The target was the acyl-CoA-binding protein of a flowering plant (Mesangiospermae).

Target sequence: MGLKEEFEEHAEKVKTLPAAPSNDDMLILYGLYKQATVGPVNTSRPGMFNMREKYKWDAWKAVEGKSKEEAMGDYITKVKQLFEAAGSS

Starting nanobody, numbered sequentially rather than by an antibody scheme: QVQLVESGGGLVQAGGSLRLSCAASGFTISGAVFAWFRRAPGKEREFVAAIRVKSGRTFYTDSVKGRFTISRDHAKNTVSLQMNSLRPEDTAVYYCATRPAGEREGYWGQGTRVTVSA

Computed backbone of the complex, before any changes:
């Protein structure tokens, strides 16, 4: 299975976690997903009246230095960690 | 109130098959996600298989791909795990877990023991 296919599989698999990821983990996943699929941020930072969108944009901005392949790998790693944590609880 | 009851565990020789069942009550399974986890002696609980009930999309850990099949039955309000070509390494307590549609928290069953003898 190639990296992109594994990434896409994990993006779907994460939806099957027994408990929804925390808000912080959701932001991490969001930023890596955008970097993996779009690349570096290509929009202006949302204003103060769009706080949810601002947090999401900041999460994307925080990973802009990663290649798409690095972001895919880090996304996969994060999803695996979330499943390991679900098993330990 | 949400409850999950696993059944179908037991003792089986290597190469044999078992079918685990997870009966859900207190909600309808449509729109839910279900997963099977297992805990081998002295180990942490690990992911085995999952299903998104609405779409039927399934996921498996690598060590069980091609041997285990997770499935849903809307009419019986159950999720099942067909386990074929069993190996001693599959020996564990198997737990069913669910997150019903619209909920953030998950629910766990009590587990069913599977022992695979050489």
């Amino acid at each position: 299975m190639g990296l992109k296919e594994e990434f896409e599989e994990h993006a779907e698999k994460v939806k099957t976690l027994p408990a929804a990821p925390s808000n912080d983990d959701m932001l991490i996943l969001y930023g890596l997903y955008k970097q993996a699929t779009v690349g570096p941020v290509n929009t202006s930072r949302p204003g103060m009246f769009n706080m949810r969108e601002k947090y999401k944009w900041d999460a994307w901005k925080a990973v802009e230095g990663k290649s798409k392949e690095e972001a895919m790998g880090d996304y996969i790693t994060k999803v695996k960690q979330l499943f390991e944590a679900a098993g330990s609880s | 109130q949400v409850q999950l009851v696993e059944s179908g565990g037991g003792l089986v020789q290597a190469g044999g098959s078992l079918r685990l069942s997870c009966a859900a009550s207190g909600f309808t399974i449509s729109g839910a996600v279900f997963a099977w986890f297992r805990r081998a002696p002295g180990k942490e609980r690990e992911f085995v298989a999952a299903i998104r009930v609405k779409s039927g999309r399934t996921f498996y850990t690598d060590s069980v791909k091609g041997r285990f099949t997770i499935s849903r039955d809307h009419a019986k309000n159950t999720v099942s795990l067909q386990m074929n070509s069993l190996r001693p390494e599959d020996t564990a307590v198997y737990y069913c877990a669910t997150r019903p549609a619209g909920e953030r928290e998950g629910y766990w069953g009590q587990g069913t023991r599977v022992t695979v003898s050489a």

All structures and changes in binding described here were predicted by computation, and none was observed experimentally.

## Variant 1: E105Y

The starting nanobody served as the first template, the design to be mutated and compared against. E105Y replaced a CDR3 glutamate that only grazed target P18. For binding to the target, the mutation was predicted to be harmful. The variant had no reliable pose, and so faint an original contact did not explain the loss.

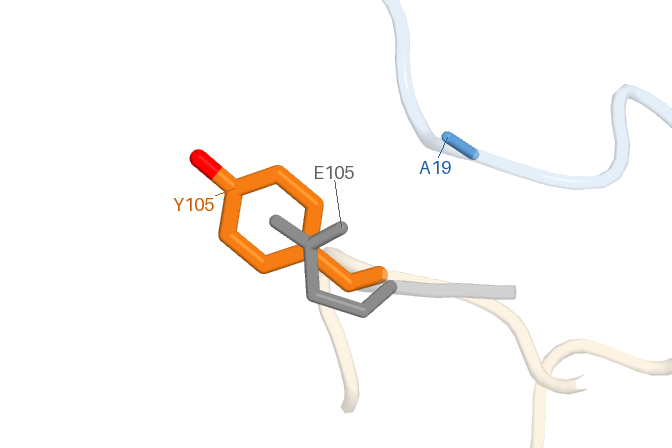
E105Y near target A19, with the old side chain in gray, the new one in orange and the target in blue. Here and below, any dashes link polar atoms that lie close in one sampled model; only those that persist from model to model count as bonds in the text.

## Variant 2: R99K

R99K changed a CDR3 arginine that hydrogen-bonded to the backbone of target K15 and L17 and lay against P18, A19 and A20. Afterward, the modelled binder held the target far more loosely than the template did. Its new contacts were uncertain. Lysine kept the charge but lacked the flat, branched guanidinium group, which probably let arginine reach two backbone sites at once.

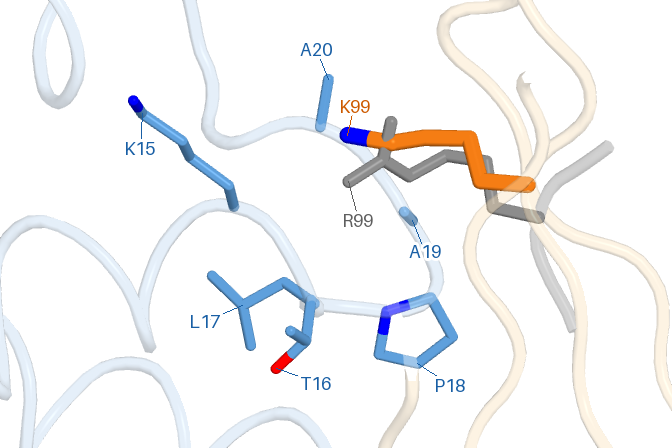
R99K beside target residues K15 to A20.

## Variant 3: R99W

R99W put tryptophan in place of the same arginine, with its bonds to target K15 and L17. So mutated, the binder was expected to bind much less strongly. No dependable pose emerged. A rigid indole with a single hydrogen-bond donor was presumably unable to reproduce both bonds.

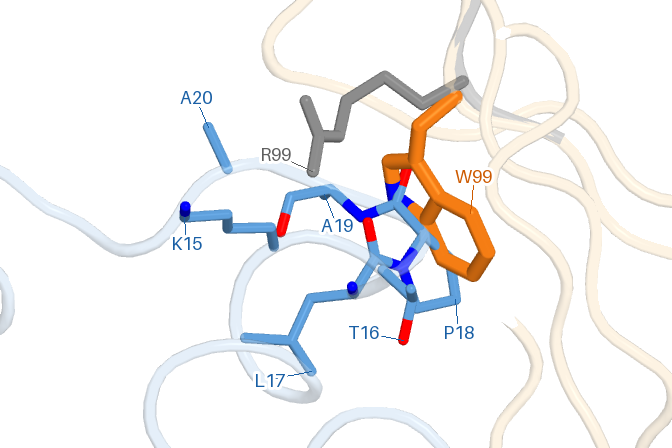
R99W laid onto the template's pose, with target K15 to A20.

## Variant 4: V33R and K54R

V33R replaced a CDR1 valine resting on target T16, while K54R altered a CDR2 lysine with no lasting target contact. The pair was detrimental to predicted binding. R33 kept the T16 contact and added a hydrogen bond to the backbone of target K15, and R54 stayed out of the interface. These contacts did not account for the decline, and neither mutation could be blamed alone.

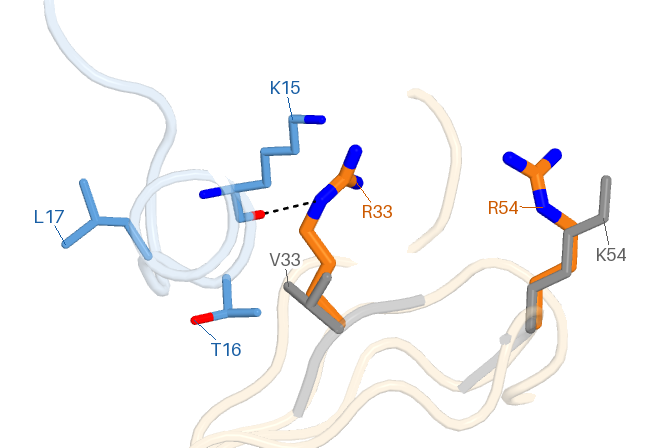
V33R and K54R, shown with target K15, T16 and L17.

## Variant 5: R99F

R99F placed phenylalanine where the binder's arginine had bonded to the target backbone and covered P18 to A20. The computed hold on the target became far looser than the template's. The variant could not be placed with confidence, but a ring that offered packing without hydrogen bonds seemed insufficient here.

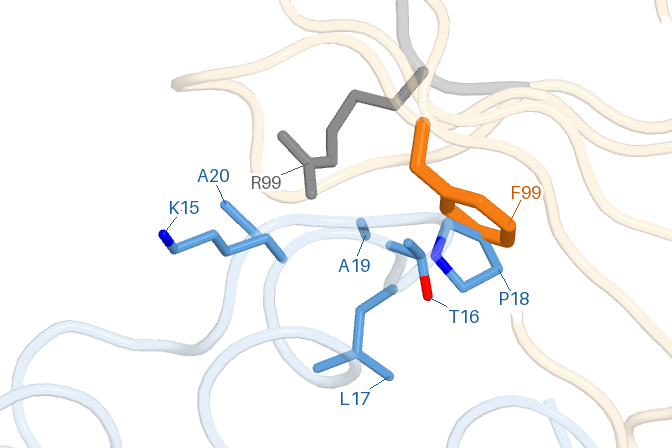
R99F superimposed on the template's pose, alongside target K15 to A20.

## Variant 6: R104Q

R104Q shortened a CDR3 residue that lay against target A20, shared a backbone-to-backbone hydrogen bond with it, and bonded to the backbone of P21. With this mutation, the binder was predicted to bind less strongly. Q104 retained only the main-chain bond to A20. Binder R45 gained a backbone bond with target G87, apparently too little to offset the contacts that the longer arginine had supplied.

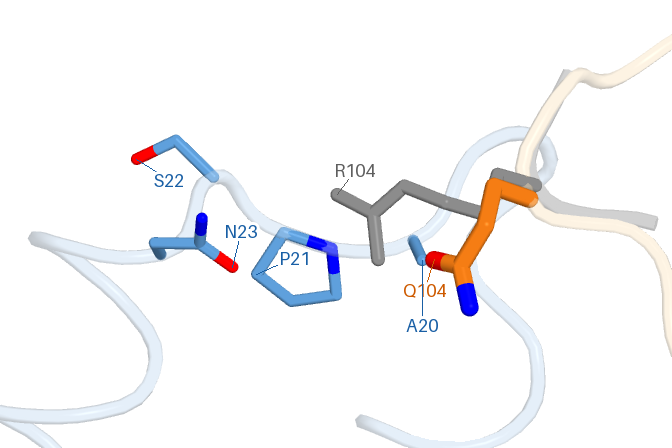
R104Q with target A20, P21, S22 and N23.

## Variant 7: A50I

A50I enlarged a CDR2 alanine that sat against target T16. In the model, this was unfavorable for binding. No trustworthy pose was found, though a plausible cause was that branched isoleucine crowded a space suited to a methyl group.

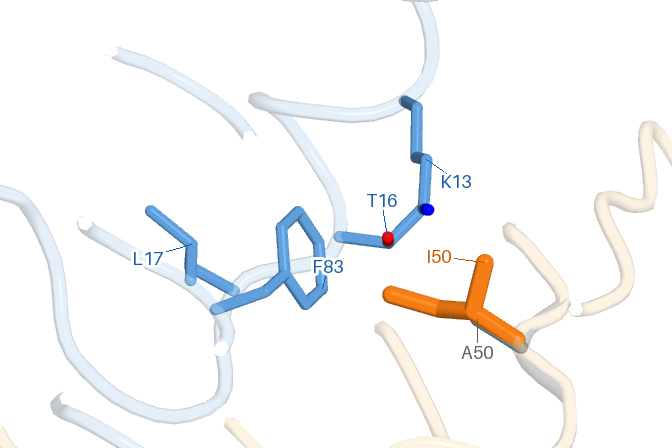
A50I laid onto the template's pose, among target K13, T16, L17 and F83.

## Variant 8: K54R and E105Q

K54R and E105Q changed two peripheral binder residues, the first without a steady partner and the second just brushing target P18. After both, the binder was predicted to hold the target more tightly, and it became the template. Contacts at the two positions were unchanged and gave no explanation. Removing a negative charge might have helped, but neither mutation was tested alone.

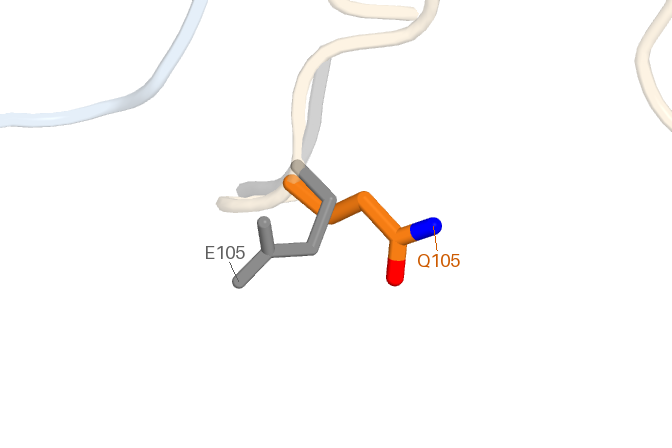
E105Q, with no target residue near enough to be drawn.

## Variant 9: V33R

V33R was made alone on the new template, replacing the valine that touched target T16. The resulting binder was expected to bind far less strongly. R33 again met T16 and bonded to the backbone of target K15, so the cost seemed to lie elsewhere. One possibility was repulsion, since binder R52 already brought a positive charge close to that lysine.

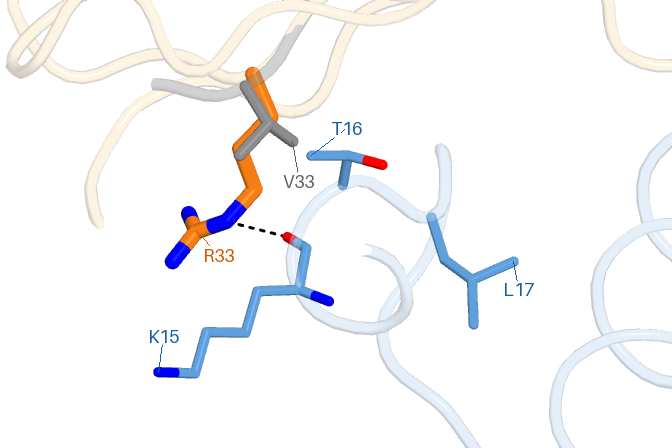
V33R next to target K15, T16 and L17.

## Variant 10: F59M

F59M removed a CDR2 ring that spanned target E9, E12, K13 and T16. For predicted binding, the mutation was very damaging. Methionine's position remained unresolved, but its narrow, flexible chain probably could not cover the helix face as a broad ring did.

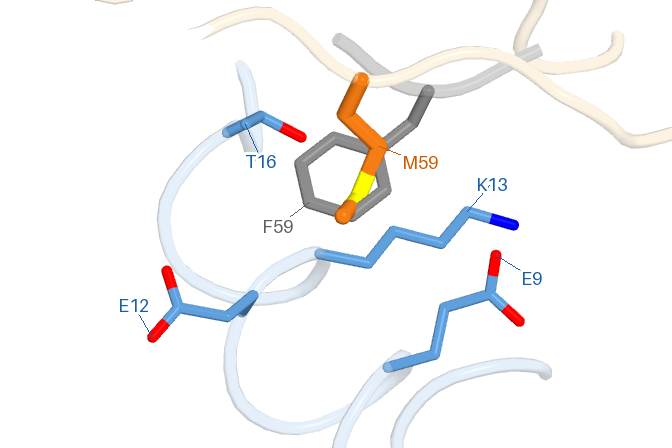
F59M with target E9, E12, K13 and T16.

## Variant 11: R99W

R99W was repeated on the template carrying K54R and E105Q, where the arginine still bonded to target K15 and L17. The modelled binder held on much more loosely than that template. It again lacked a reliable pose, suggesting that the peripheral mutations had not eased the need for arginine.

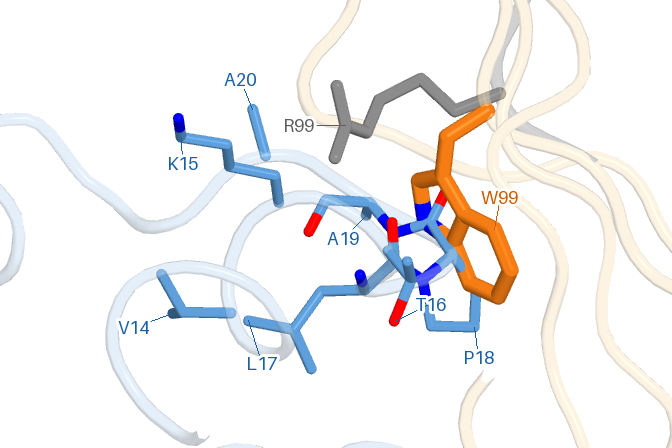
R99W overlaid on the template's pose, with target V14 to A20.

## Variant 12: R52L

R52L replaced a CDR2 arginine that formed a salt bridge with target E12 and leaned on K15 and T16, close to the like charge of K15. This binder was predicted to bind more strongly and became the template. L52 gave up the salt bridge but preserved the packing against K15 and T16. Relief from repulsion, with a nonpolar surface against the lysine's carbon chain, likely outweighed the lost ion pair.

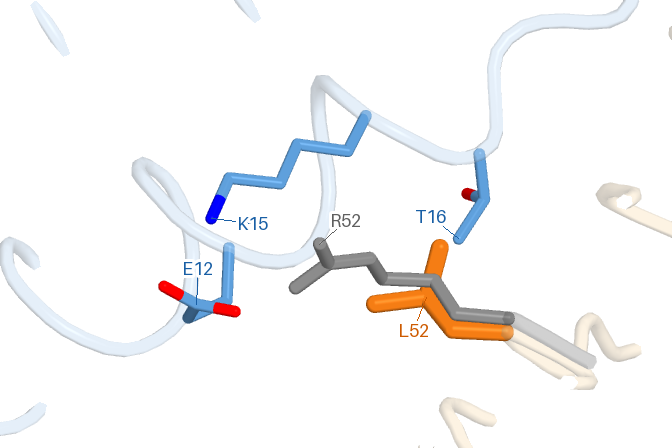
R52L beside target E12, K15 and T16.

## Variant 13: G106V

G106V added a side chain to a CDR3 glycine whose backbone hydrogen-bonded to that of target P18. The computed effect on binding was severely harmful. No clear pose resulted. Valine may have blocked the close approach of the two main chains, or disfavored a loop shape open to glycine.

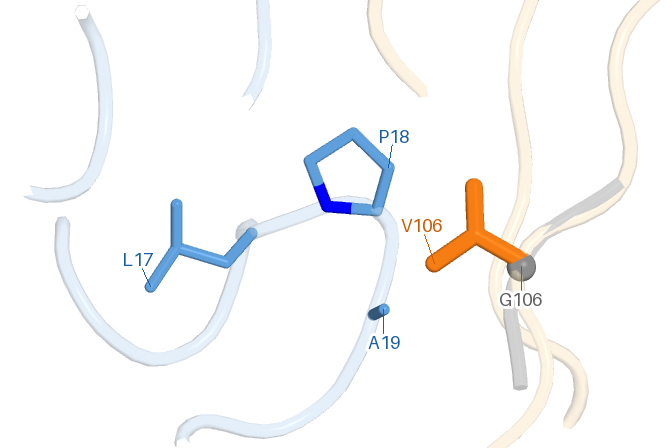
G106V laid onto the template's pose, near target L17, P18 and A19.

## Variant 14: G31D

G31D introduced an acid at a CDR1 glycine that made no consistent target contact. Afterward, the modelled binder held on about as tightly as the template, and the mutation was not kept. D31 found no steady partner either, which probably explained the indifference.

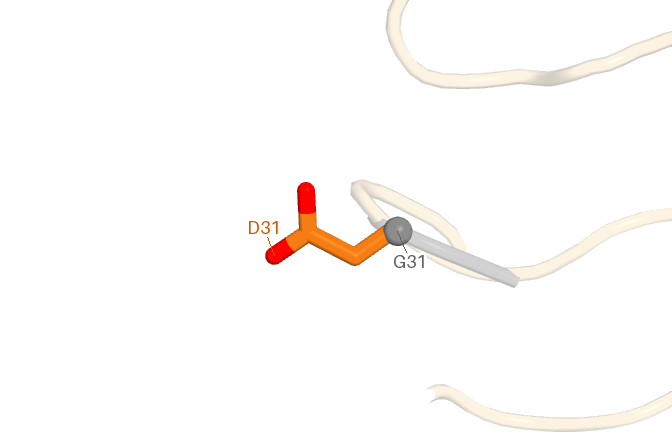
G31D, with no target residue within drawing range.

## Variant 15: R99E

R99E reversed the charge of the arginine bonded to target K15 and L17. So changed, the binder was expected to bind far more weakly. The pose was uncertain, but the chemistry suggested a reason: backbone carbonyls need hydrogen-bond donors, and a carboxylate offers none.

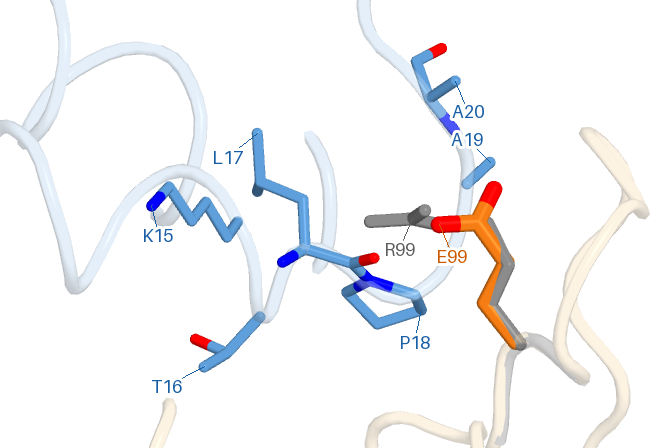
R99E superimposed on the template's pose, with target K15 to A20.

## Variant 16: L52D and R99L

L52D replaced the leucine against target K15 and T16, and R99L replaced the arginine bonded to the K15 and L17 backbone. Together they were predicted to be highly detrimental to binding. Neither new residue could be located reliably. Losing R99 was likely enough, given the earlier variants, so the effect of D52 remained unknown.

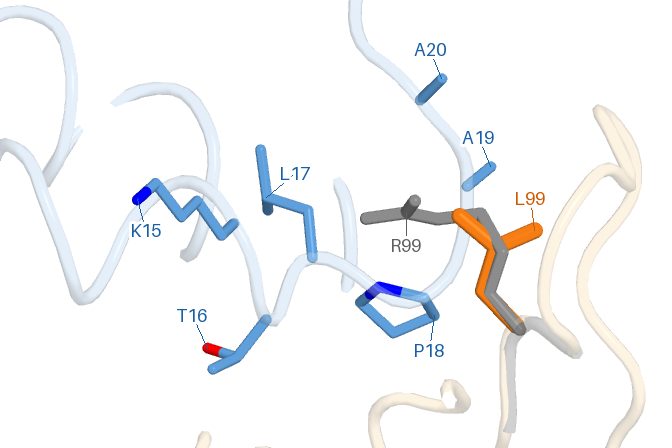
R99L laid onto the template's pose, beside target K15 to A20.

## Variant 17: V33R

V33R once more replaced the valine on target T16, now in the template containing L52. After the mutation, the binder was predicted to hold the target more tightly, and it became the template. R33 touched T16 and bonded to the backbone of target K15, just as in variant 9. The two variants differed only at binder position 52, so removing that arginine had probably allowed the new bond to form without crowding positive charges together.

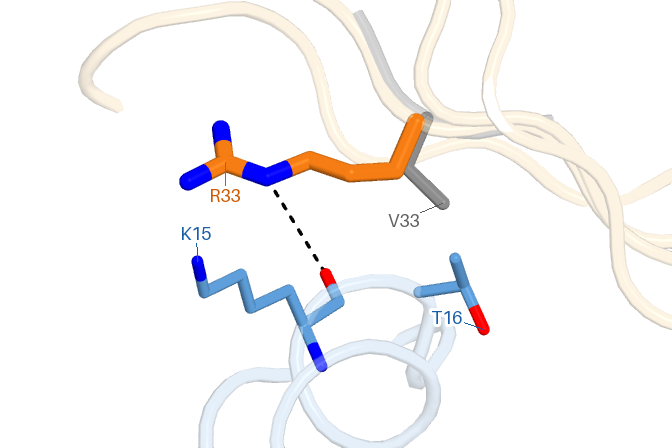
V33R with target K15 and T16.

## Variant 18: L52Q

L52Q put a polar amide where leucine had rested on target K15 and T16. With it, the binder was computed to bind less strongly. Q52 touched only T16, which suggested that removing the charge was not leucine's whole contribution and that its packing against K15 also mattered.

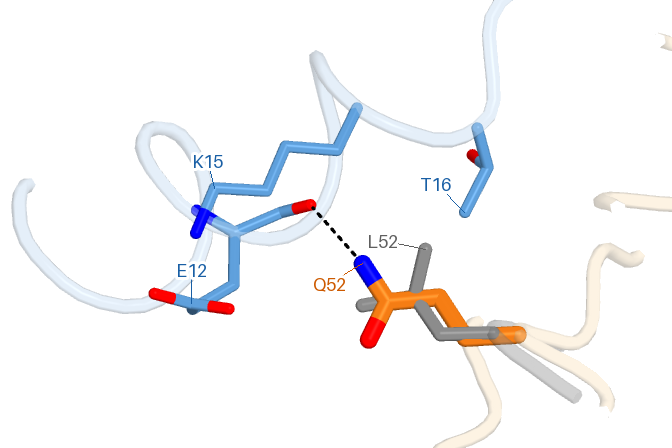
L52Q near target E12, K15 and T16.

## Variant 19: A35L and R99V

A35L enlarged a CDR1 alanine that scarcely reached target T16, while R99V shortened the arginine bonded to target K15 and L17. For modelled binding, the combination was very harmful. L35 met target T16 and P18, and binder R33 gained bonds to the T16 and L17 backbone. However, V99 kept only the P18 contact, binder F37 and A97 lost theirs with P18, and binder R104 no longer lay against target A20. The new contacts apparently could not replace the old network, although the two mutations' effects were not separated.

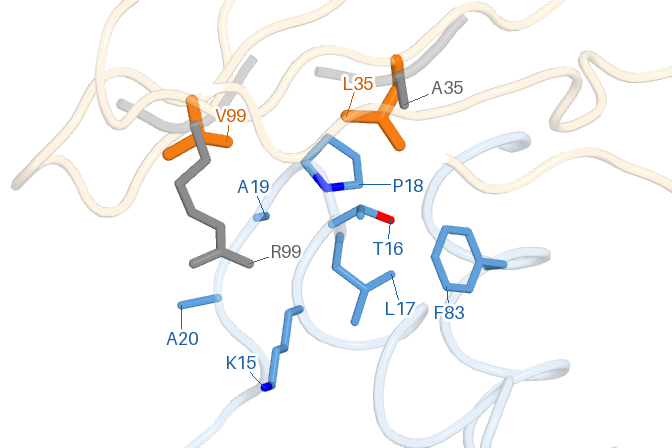
R99V and A35L with target K15 to A20 and F83.

## The resulting design

The best design was variant 17, which carried V33R, R52L, K54R and E105Q and was predicted to bind far better than the starting nanobody.

Final sequence: QVQLVESGGGLVQAGGSLRLSCAASGFTISGARFAWFRRAPGKEREFVAAILVRSGRTFYTDSVKGRFTISRDHAKNTVSLQMNSLRPEDTAVYYCATRPAGERQGYWGQGTRVTVSA

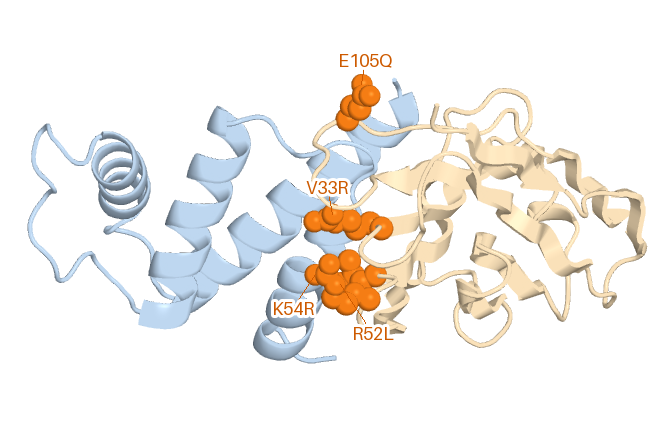
The whole final complex, with the target in pale blue, the binder in pale orange and the side chains that differ from the start as orange spheres.

In this confidently modelled complex, the binder gripped the end of a target helix and the following loop, from K15 to P21, largely through the target's backbone. The predictions favored arginine at binder position 99 to donate hydrogen bonds there, and every variant lacking it fared far worse. They also preferred a long arginine at 104 for target A20 and P21, and glycine at 106 beside target P18, which binder F37, A97 and W108 also surrounded.

Along the helix, the predictions favored an aromatic ring at binder position 59, a small side chain at 50 and nonpolar leucine at 52, with arginine at 33 helping only once R52 had been replaced. The binder's framework residues F37, E44, R45 and F47 reached the target's C-terminal stretch between F83 and S89, but their preferences were untested. The changes to avoid, by these predictions, were removing the donors that met the target backbone, adding bulk at binder positions 50 or 106, and placing arginines at both 33 and 52 beside target K15.